# Substitutions in an antibody Fv modelled against a Spo0E family phosphatase

The target is a Spo0E family sporulation regulatory protein-aspartic acid phosphatase from Bacillus sp. AFS073361, or possibly one domain of it.

Target sequence: MDLLYIYIKENVKKRQSREMQVVKMKRYNRHLLELEIEVIRSQLIKTASEKGISHPDVLSLSQLLDSRIIALQKSDSPTV

Starting Fv: VH: QVQLQESGAELMKPGASVKLSCKTSGYTFTEYDIEWLKQRPGHGLEWVGEINPKNGDTKYNEKFKGRATFTADTSSNMAYMQLSSLTTEDSAIYYCARGDEDNPLTFAYWGQGTSVTVSS VL: DIVMTQSPSSLSVSAGEKVTLSCKSSQSLIDEDYGVNLLAWYQQKPGQAPKLLIYGASFRYSGVPDRFTGSGSGTDFTLTISSVQAEDLAVYYCQNVNIDSSTFGAGTKLELK

Backbone model:
Amino acid sequence: MDLLYIYIKENVKKRQSREMQVVKMKRYNRHLLELEIEVIRSQLIKTASEKGISHPDVLSLSQLLDSRIIALQKSDSPTV
Amino acid sequence: QVQLQESGAELMKPGASVKLSCKTSGYTFTEYDIEWLKQRPGHGLEWVGEINPKNGDTKYNEKFKGRATFTADTSSNMAYMQLSSLTTEDSAIYYCARGDEDNPLTFAYWGQGTSVTVSS
Amino acid sequence: DIVMTQSPSSLSVSAGEKVTLSCKSSQSLIDEDYGVNLLAWYQQKPGQAPKLLIYGASFRYSGVPDRFTGSGSGTDFTLTISSVQAEDLAVYYCQNVNIDSSTFGAGTKLELK
Repeated sequence: MDLLYIYIKENVKKRQSREMQVVKMKRYNRHLLELEIEVIRSQLIKTASEKGISHPDVLSLSQLLDSRIIALQKSDSPTV
Repeated sequence: QVQLQESGAELMKPGASVKLSCKTSGYTFTEYDIEWLKQRPGHGLEWVGEINPKNGDTKYNEKFKGRATFTADTSSNMAYMQLSSLTTEDSAIYYCARGDEDNPLTFAYWGQGTSVTVSS
Repeated sequence: DIVMTQSPSSLSVSAGEKVTLSCKSSQSLIDEDYGVNLLAWYQQKPGQAPKLLIYGASFRYSGVPDRFTGSGSGTDFTLTISSVQAEDLAVYYCQNVNIDSSTFGAGTKLELK
């Protein structure tokens, strides 16, 4: 019985399967984050229109939006 | 339109094996995982596992590992779940399901369910 | 495994009333990389398969009426029905969305008086 050969084959298949599952999870998470960004963007525009662009609520929403866009960019970056 | 059609009710004895089927239509079978779920009164919904029909990869909930086996036949667009060493705890409705196009980890499309009854 | 706890276990209300259902997880459902909530809600009417209502804690699935609203974050989530209709008689489940092992709450049964 060639236990080393079986072990190597099983670990290669396991890694390939895990990589496909990670892609599935990334696609789901990315979609949710994109939806959240659009909600925050709409809230920011509405709040700026109603309260003025200098209002503290506008600053808070702008900072939140920036943090979510940065999170999206970091998650899409290839690993070196 | 996406449809999942499950096999009919099964009446089984303890210790036997059962094989449930899920016939799919209205989409490209190989592009989406098939999920299997168990629903027993008083226990709610339990995820049994999934199969990728393109490459045959499977993932099982630890509770069912070793007793549940998933297969898929791409020529007939059929997914199967075999459950072995049946006990009365396996009496339940079993669903096949598929993820949404944009939200692949949520179950947007469901079969009608197959009732399995295991009695002495 | 993440334990999902729903309350109440059952609820009886009159048509037109506002209903609030609770779902709590034993661990945070926020994805650390994306900062999104990995929580879904399902409706199961008698004799039918479950139907997806809410994903990402707060986004309504296609065709779901506006009276259904998902909210909450982290470990505490709520499904609100703003004006209950007769067709809303069902069991409602929350789901921890996870690629390795997805778990559901035990459900909340909604009945109409």

Binder residues carry the prefix H: (heavy chain) or L: (light chain), and target residues carry none. Numbering is sequential along each chain and follows no antibody scheme. All structures, and all effects on binding, are computed rather than measured.

The site is helical. In the starting model, the heavy chain places acidic side chains around Lys24 and lays CDR-H3 against Tyr28. The light chain covers Met25, Asn29 and a hydrophobic patch formed by Leu32, Leu33 and Leu35, and its CDR-L1 reaches Arg68 and Ser75. Each candidate is compared with the parent sequence, the best design up to that point.

## 1. L:V97Y and L:I99F

Both substitutions put aromatic rings into CDR-L3, where L:Val97 touches Tyr28 and L:Ile99 lies against Gln21 and Met25. The candidate ranks about the same and is not kept. Its pose shifts: both rings meet Met25, and L:Phe99 also contacts Val22 and Lys26. The heavy chain loses its salt bridges to Lys24 while gaining contacts with Ser17 and Arg18, so gains and losses may cancel.

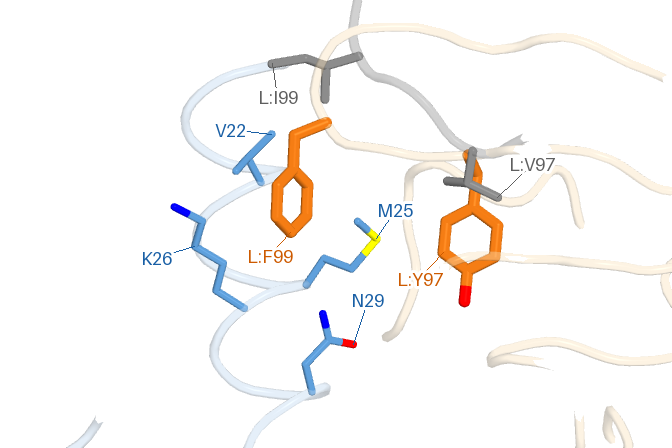
L:I99F and L:V97Y near Val22, Met25, Lys26 and Asn29, with the old binder laid onto the new pose (old side chains gray, new ones orange, target residues blue). Throughout, dashed lines are the polar contacts of just the one model drawn; some don't hold up in repeat predictions, and the text doesn't count them.

## 2. H:T106V

H:Thr106, in CDR-H3, rests against Tyr28. With valine here the design ranks higher and becomes the parent sequence. The Tyr28 contact persists, and a methyl group in place of the hydroxyl probably suits the aromatic ring better.

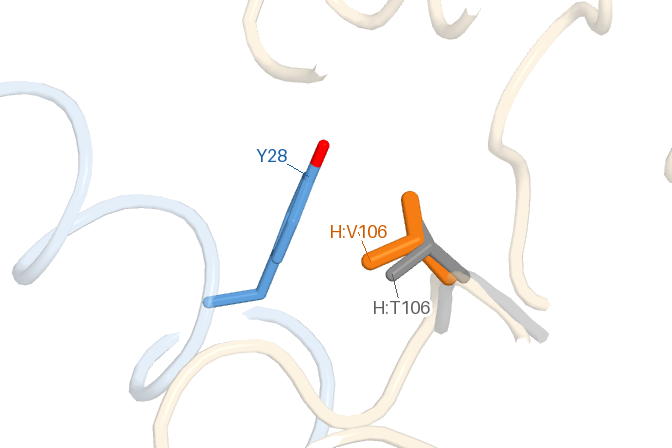
H:T106V beside Tyr28.

## 3. L:D33T

L:Asp33, in CDR-L1, makes a backbone hydrogen bond to Ser75. The predicted effect of threonine is negative, and aspartate stays. The candidate cannot be placed reliably on the target. A β-branched residue may disfavor the local loop shape, though no contacts are available to confirm this.

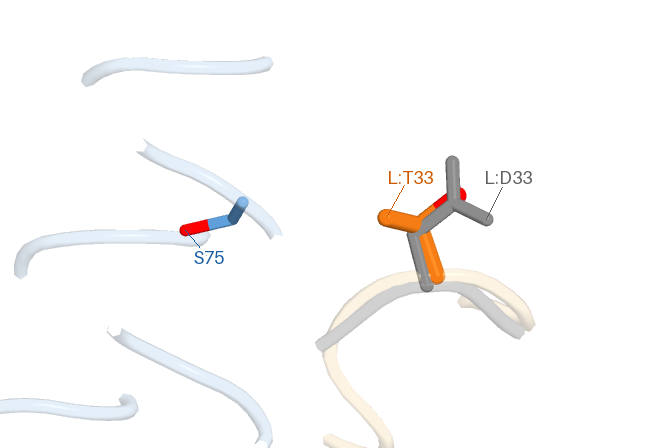
L:D33T beside Ser75.

## 4. H:D57E and L:F59I

H:Asp57 in CDR-H2 hydrogen-bonds to Ser17, while L:Phe59 in CDR-L2 covers Leu32, Leu35 and Glu36. This candidate ranks far worse and is discarded. Its binding geometry is uncertain. Removing a broad ring from the leucine patch is a plausible cause, but the longer acid could also contribute.

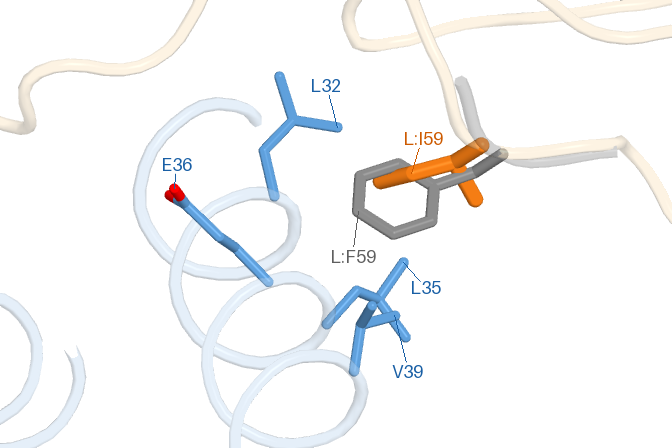
L:F59I with Leu32, Leu35, Glu36 and Val39.

## 5. H:P104D and L:V36F

H:Pro104 in CDR-H3 contacts Lys24 and Tyr28, and L:Val36 in CDR-L1 sits among Asn29, Leu32 and Leu33. Predicted binding is much weaker, so the parent sequence stands. No dependable complex emerges. Phenylalanine may be too large for the valine's niche, or aspartate may bring an unwelcome charge beside Tyr28.

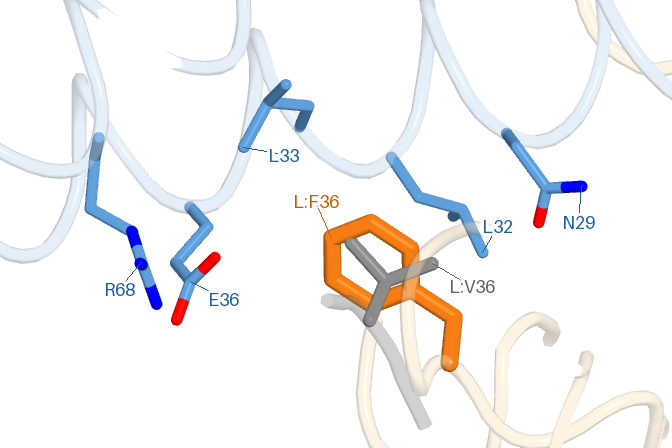
L:V36F among Asn29, Leu32, Leu33, Glu36 and Arg68.

## 6. H:G56N and H:D100W

Neither H:Gly56 in CDR-H2 nor H:Asp100 in CDR-H3 touches the target consistently. The pair ranks better and is carried forward. H:Trp100 only grazes His31, and H:Asn56 finds no lasting partner. Elsewhere, L:Tyr34 gains Lys26 and Leu72, and a like-charge approach between H:Lys59 and Arg18 disappears, as do the salt bridges from H:Glu35 and H:Glu50 to Lys24. The benefit may therefore be indirect, and neither substitution can be credited alone.

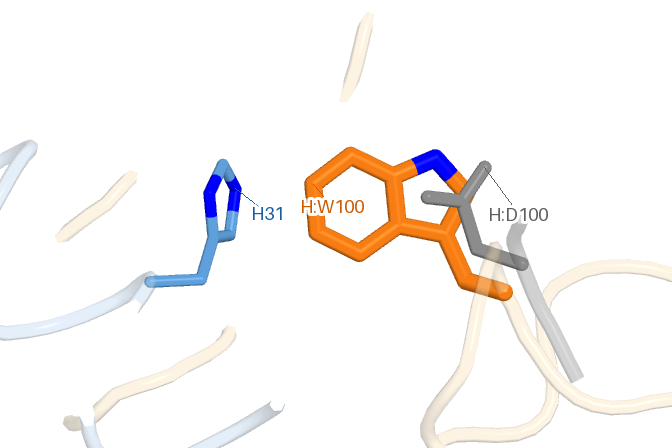
H:D100W beside His31.

## 7. H:D33K and L:E32S

In the current parent sequence, H:Asp33 in CDR-H1 and L:Glu32 in CDR-L1 both lack a stable target contact. Replacing them leaves the ranking essentially unchanged, and the candidate is set aside. H:Lys33 brushes Gln21 and L:Ser32 remains unengaged, consistent with both positions contributing little in this model.

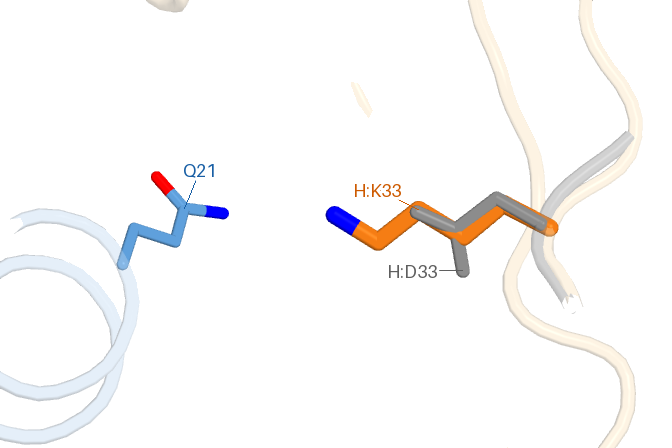
H:D33K near Gln21, with the old binder laid onto the new pose.

## 8. H:N55V and L:S102T

H:Asn55 in CDR-H2 and L:Ser102 in CDR-L3 have no regular partner on the target. The candidate is expected to be a stronger binder, and both substitutions are retained. H:Val55 now lies against Lys13 and nearby H:Asp57 gains Lys14, although H:Val106 leaves Tyr28. Valine plausibly exploits the hydrocarbon part of the lysine side chain. L:Thr102 makes no steady contact, but an indirect contribution remains possible.

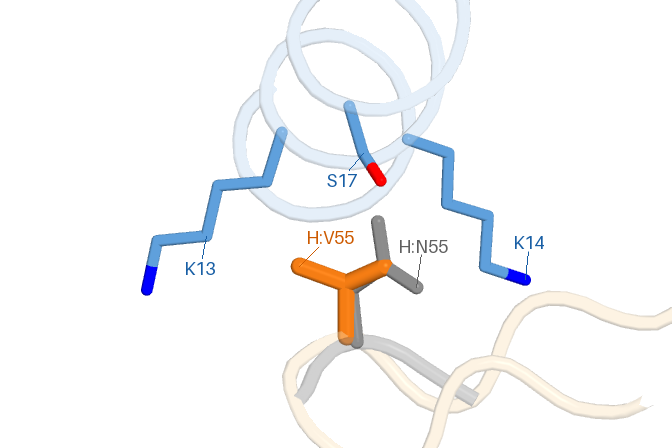
H:N55V near Lys13, Lys14 and Ser17, with the old binder laid onto the new pose.

## 9. L:L38W and L:I99D

L:Leu38 in CDR-L1 lightly touches Asn29 and Leu32, and L:Ile99 rests on Gln21 and Met25. The predicted effect is strongly negative, and neither substitution is kept. The model offers no trustworthy arrangement. A carboxylate beside Met25 may be costly to desolvate, and tryptophan may crowd the interface.

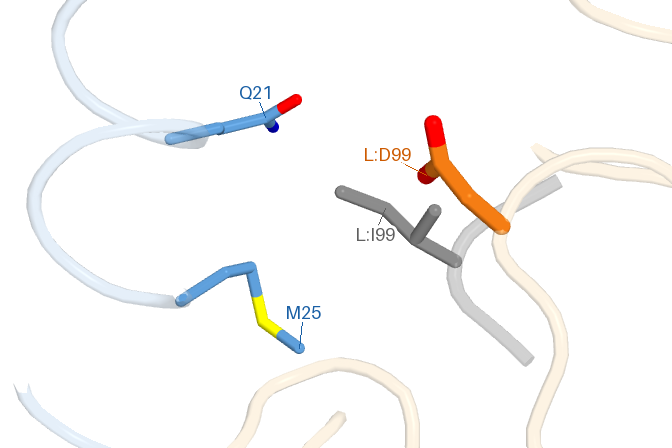
L:I99D beside Gln21 and Met25.

## 10. H:D33K

This substitution returns alone, in a parent sequence where H:Asp33 now hydrogen-bonds to Gln21. It ranks far lower and is rejected. No reliable pose is found, but lysine presumably disrupts that bond and brings positive charge toward a basic helix. The contrast with candidate 7 suggests that tolerance depends on the surrounding sequence, which there also included L:E32S.

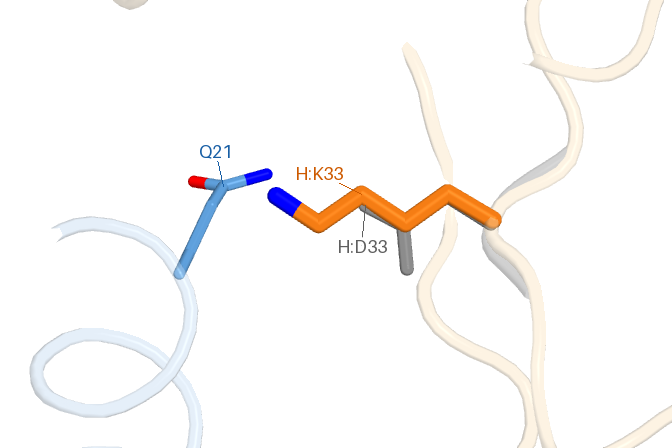
H:D33K near Gln21, with the variant laid onto the earlier design's pose.

## 11. H:D57H and H:D102Y

H:Asp57 contacts Lys14 and forms a salt bridge with Arg18, while H:Asp102 in CDR-H3 contacts Lys24 and pairs with Arg27. Predicted binding is weaker, so both aspartates remain. H:His57 lies against Lys13, Lys14 and Ser17, whereas H:Tyr102 only skims Lys24 and Tyr28. New heavy-chain contacts elsewhere, with Ser17, Met20 and Lys24, apparently fail to repay the lost salt bridges.

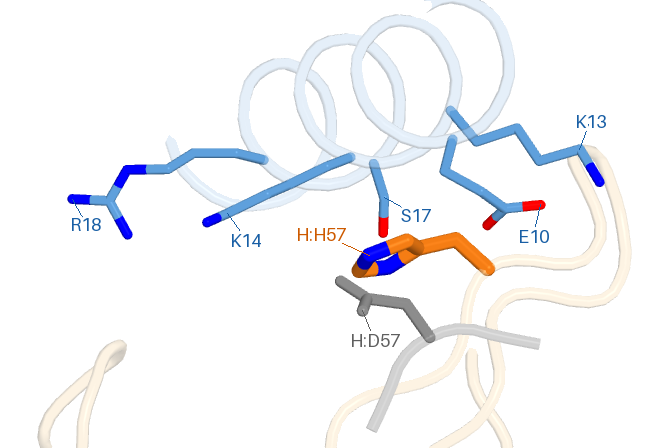
H:D57H with Glu10, Lys13, Lys14, Ser17 and Arg18.

## 12. H:D57W and L:Y34W

Tryptophan replaces both H:Asp57, the partner of Arg18, and L:Tyr34, a CDR-L1 residue lying among Asn29, Arg30, Leu33, Leu72 and Ser75. The candidate ranks much worse and is dropped. H:Trp57 touches Ser17 but cannot form the salt bridge. L:Trp34 keeps most of the tyrosine's contacts, exchanging Leu72 for Lys26, while L:Asp31 loses its packing against Asn29. Either the missing charge or the larger ring in CDR-L1 could be responsible.

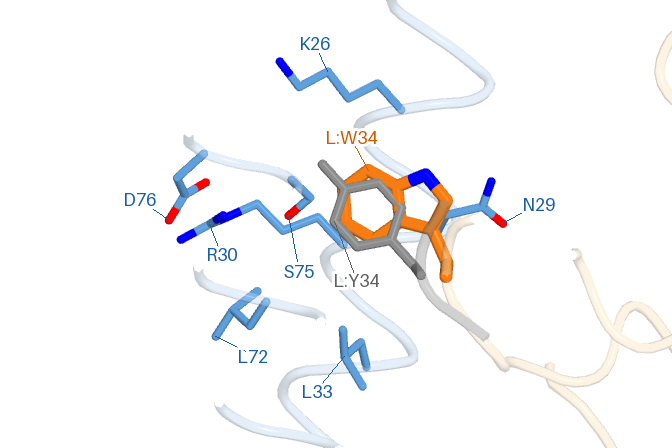
L:Y34W among Lys26, Asn29, Arg30, Leu33, Leu72, Ser75 and Asp76.

## 13. L:D31L and L:Y55F

L:Asp31 in CDR-L1 hydrogen-bonds to Asn29, and the framework residue L:Tyr55 lies on Leu32 and Leu35. The result is expected to be a much weaker binder and is not adopted. Its placement on the target is unresolved. Each substitution removes a polar group, and leucine's inability to replace the bond to Asn29 is one possible explanation.

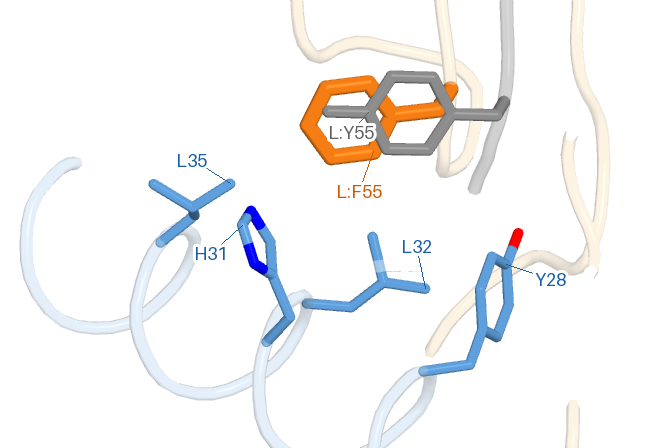
L:Y55F with Tyr28, His31, Leu32 and Leu35.

## 14. H:P104I and L:F59Y

H:Pro104 now only grazes Gln21 and Met25, while L:Phe59 still covers Leu32, Leu35 and Glu36. The predicted effect is roughly neutral, and the parent sequence stands. H:Ile104 meets Met25 and Tyr28. L:Tyr59 keeps both leucines and hydrogen-bonds to the Glu36 backbone. Together with candidate 4, this hints that an aromatic ring is useful here, although the added contacts bring no clear advantage.

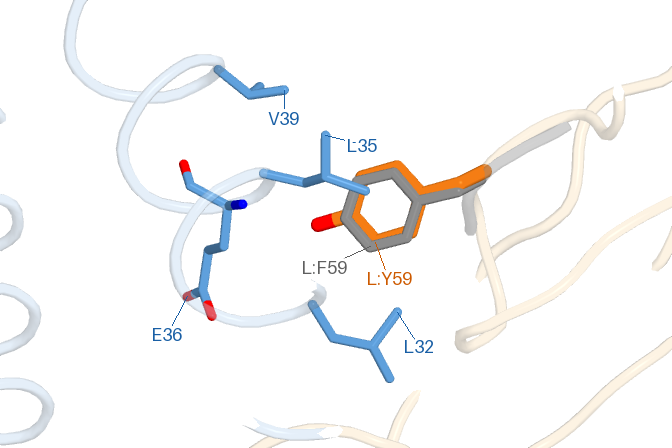
L:F59Y with Leu32, Leu35, Glu36 and Val39.

## 15. L:Y34S and L:Y55L

Smaller residues replace L:Tyr34, which bridges the Asn29 and Leu72 regions, and L:Tyr55, which covers Leu32 and Leu35. The candidate ranks far lower, so both tyrosines stay. L:Ser34 reaches only Asn29, and the neighboring L:Asp33 loses its bond to Ser75. L:Leu55 touches Tyr28 and Leu32 but not Leu35. Lost aromatic packing is the likely cause, with each position's share unknown.

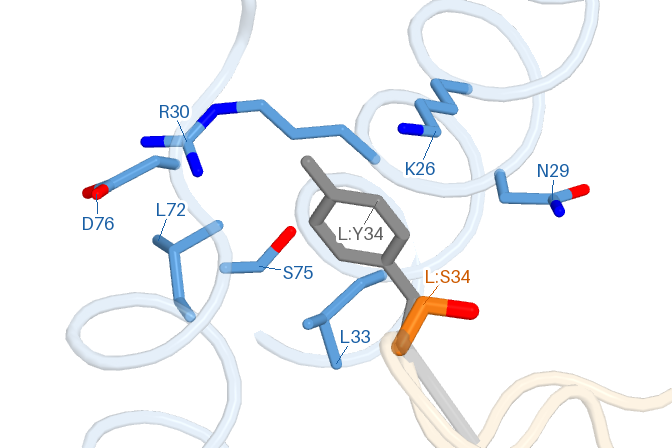
L:Y34S among Lys26, Asn29, Arg30, Leu33, Leu72, Ser75 and Asp76.

## 16. H:D102S and L:I99Y

H:Asp102 touches Lys24 and pairs with Arg27, and L:Ile99 contacts Gln21 and Met25. Predicted binding is about the same, and neither substitution is carried forward. H:Ser102 gives up the salt bridge but hydrogen-bonds to the Lys24 backbone, while L:Tyr99 retains Met25. The Arg27 pairing thus appears replaceable, which suggests that the loss in candidate 11 owes more to removing H:Asp57 or to the bulk of H:Tyr102.

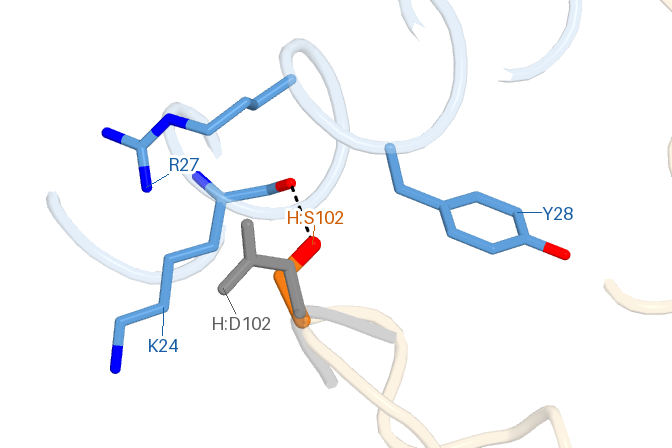
H:D102S near Lys24, Arg27 and Tyr28.

## 17. L:G35Y and L:Y55N

L:Gly35 in CDR-L1 makes a backbone hydrogen bond to Arg68, and L:Tyr55 sits on the leucine patch. The pair ranks far worse and is discarded. L:Tyr35 lies against Arg68 and Ala71, but the loop's backbone bonds to Arg68 and Ser75 vanish. L:Asn55 hydrogen-bonds to Tyr28 and leaves the leucines. Glycine may be needed for the loop's close approach, and a small amide probably suits the hydrophobic patch poorly.

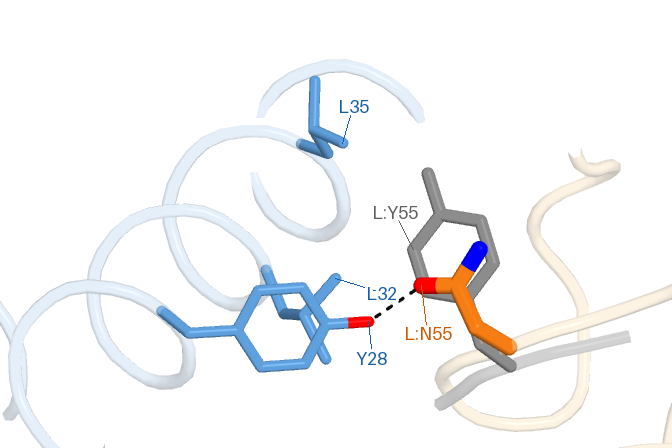
L:Y55N with Tyr28, Leu32 and Leu35.

## 18. L:E32S and L:S101P

Neither L:Glu32 in CDR-L1 nor L:Ser101 in CDR-L3 engages the target steadily. The predicted effect is positive, and both substitutions are kept. The new residues also lack stable contacts. Elsewhere, H:Val55 gains Ser17, and H:Asp102 and H:Pro104 engage Gln21, while L:Ile99 leaves Gln21 and Met25 and L:Tyr55 leaves Leu35. Proline may restrain CDR-L3, but the contacts do not clearly explain the gain.

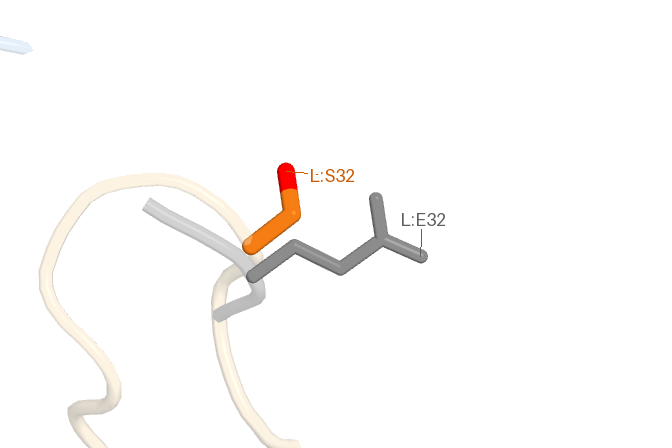
L:E32S, with no target residue close enough to be drawn.

## The resulting design

Candidate 18 is the best overall. It carries H:N55V, H:G56N, H:D100W, H:T106V, L:E32S, L:S101P and L:S102T, ranks far higher than the starting Fv, and has a confidently predicted interface.

Final Fv: VH: QVQLQESGAELMKPGASVKLSCKTSGYTFTEYDIEWLKQRPGHGLEWVGEINPKVNDTKYNEKFKGRATFTADTSSNMAYMQLSSLTTEDSAIYYCARGWEDNPLVFAYWGQGTSVTVSS VL: DIVMTQSPSSLSVSAGEKVTLSCKSSQSLIDSDYGVNLLAWYQQKPGQAPKLLIYGASFRYSGVPDRFTGSGSGTDFTLTISSVQAEDLAVYYCQNVNIDPTTFGAGTKLELK

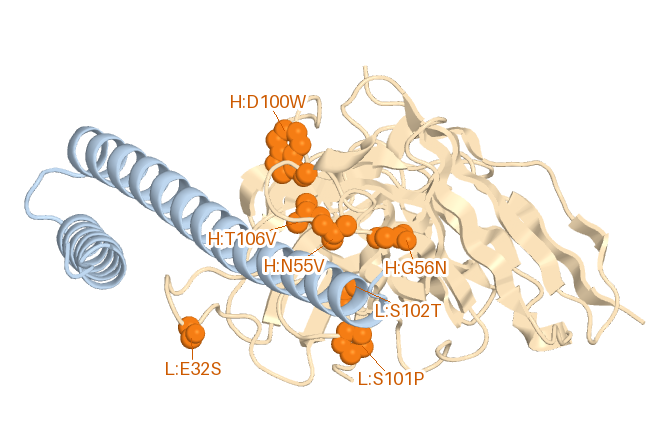
The final complex, with the target pale blue, the binder pale orange and side chains that differ from the start as orange spheres.

## What the predictions favor

The predictions favor preserving the light-chain core of the interface. In CDR-L1, this means a hydrogen-bonding side chain at L:Asp31 for Asn29, the ring and hydroxyl of L:Tyr34 (which finally bonds to Asp76), backbone access to Ser75 and Arg68 through L:Asp33 and L:Gly35, and a compact hydrophobic residue at L:Val36. Aromatic rings at L:Tyr55 and L:Phe59 suit the patch around Leu32. Most of these preferences are inferred from paired substitutions.

On the heavy chain, the models favor an aspartate, H:Asp57, facing Arg18 and a small hydrophobic residue, H:Val55, against Lys13 and Lys14. CDR-H3 covers the stretch from Gln21 to Tyr28, where H:Asp102 appears able to give way to serine. H:Val106 is the only gain isolated by a single substitution, and the others all arise at positions that previously lacked steady contacts.

The changes to avoid are those that accompany weaker predicted binding: resizing the closely fitted CDR-L1 residues, stripping rings from the leucine patch, replacing H:Asp57, putting aspartate in place of H:Pro104 or L:Ile99, and reversing the charge of H:Asp33 when it bonds to Gln21.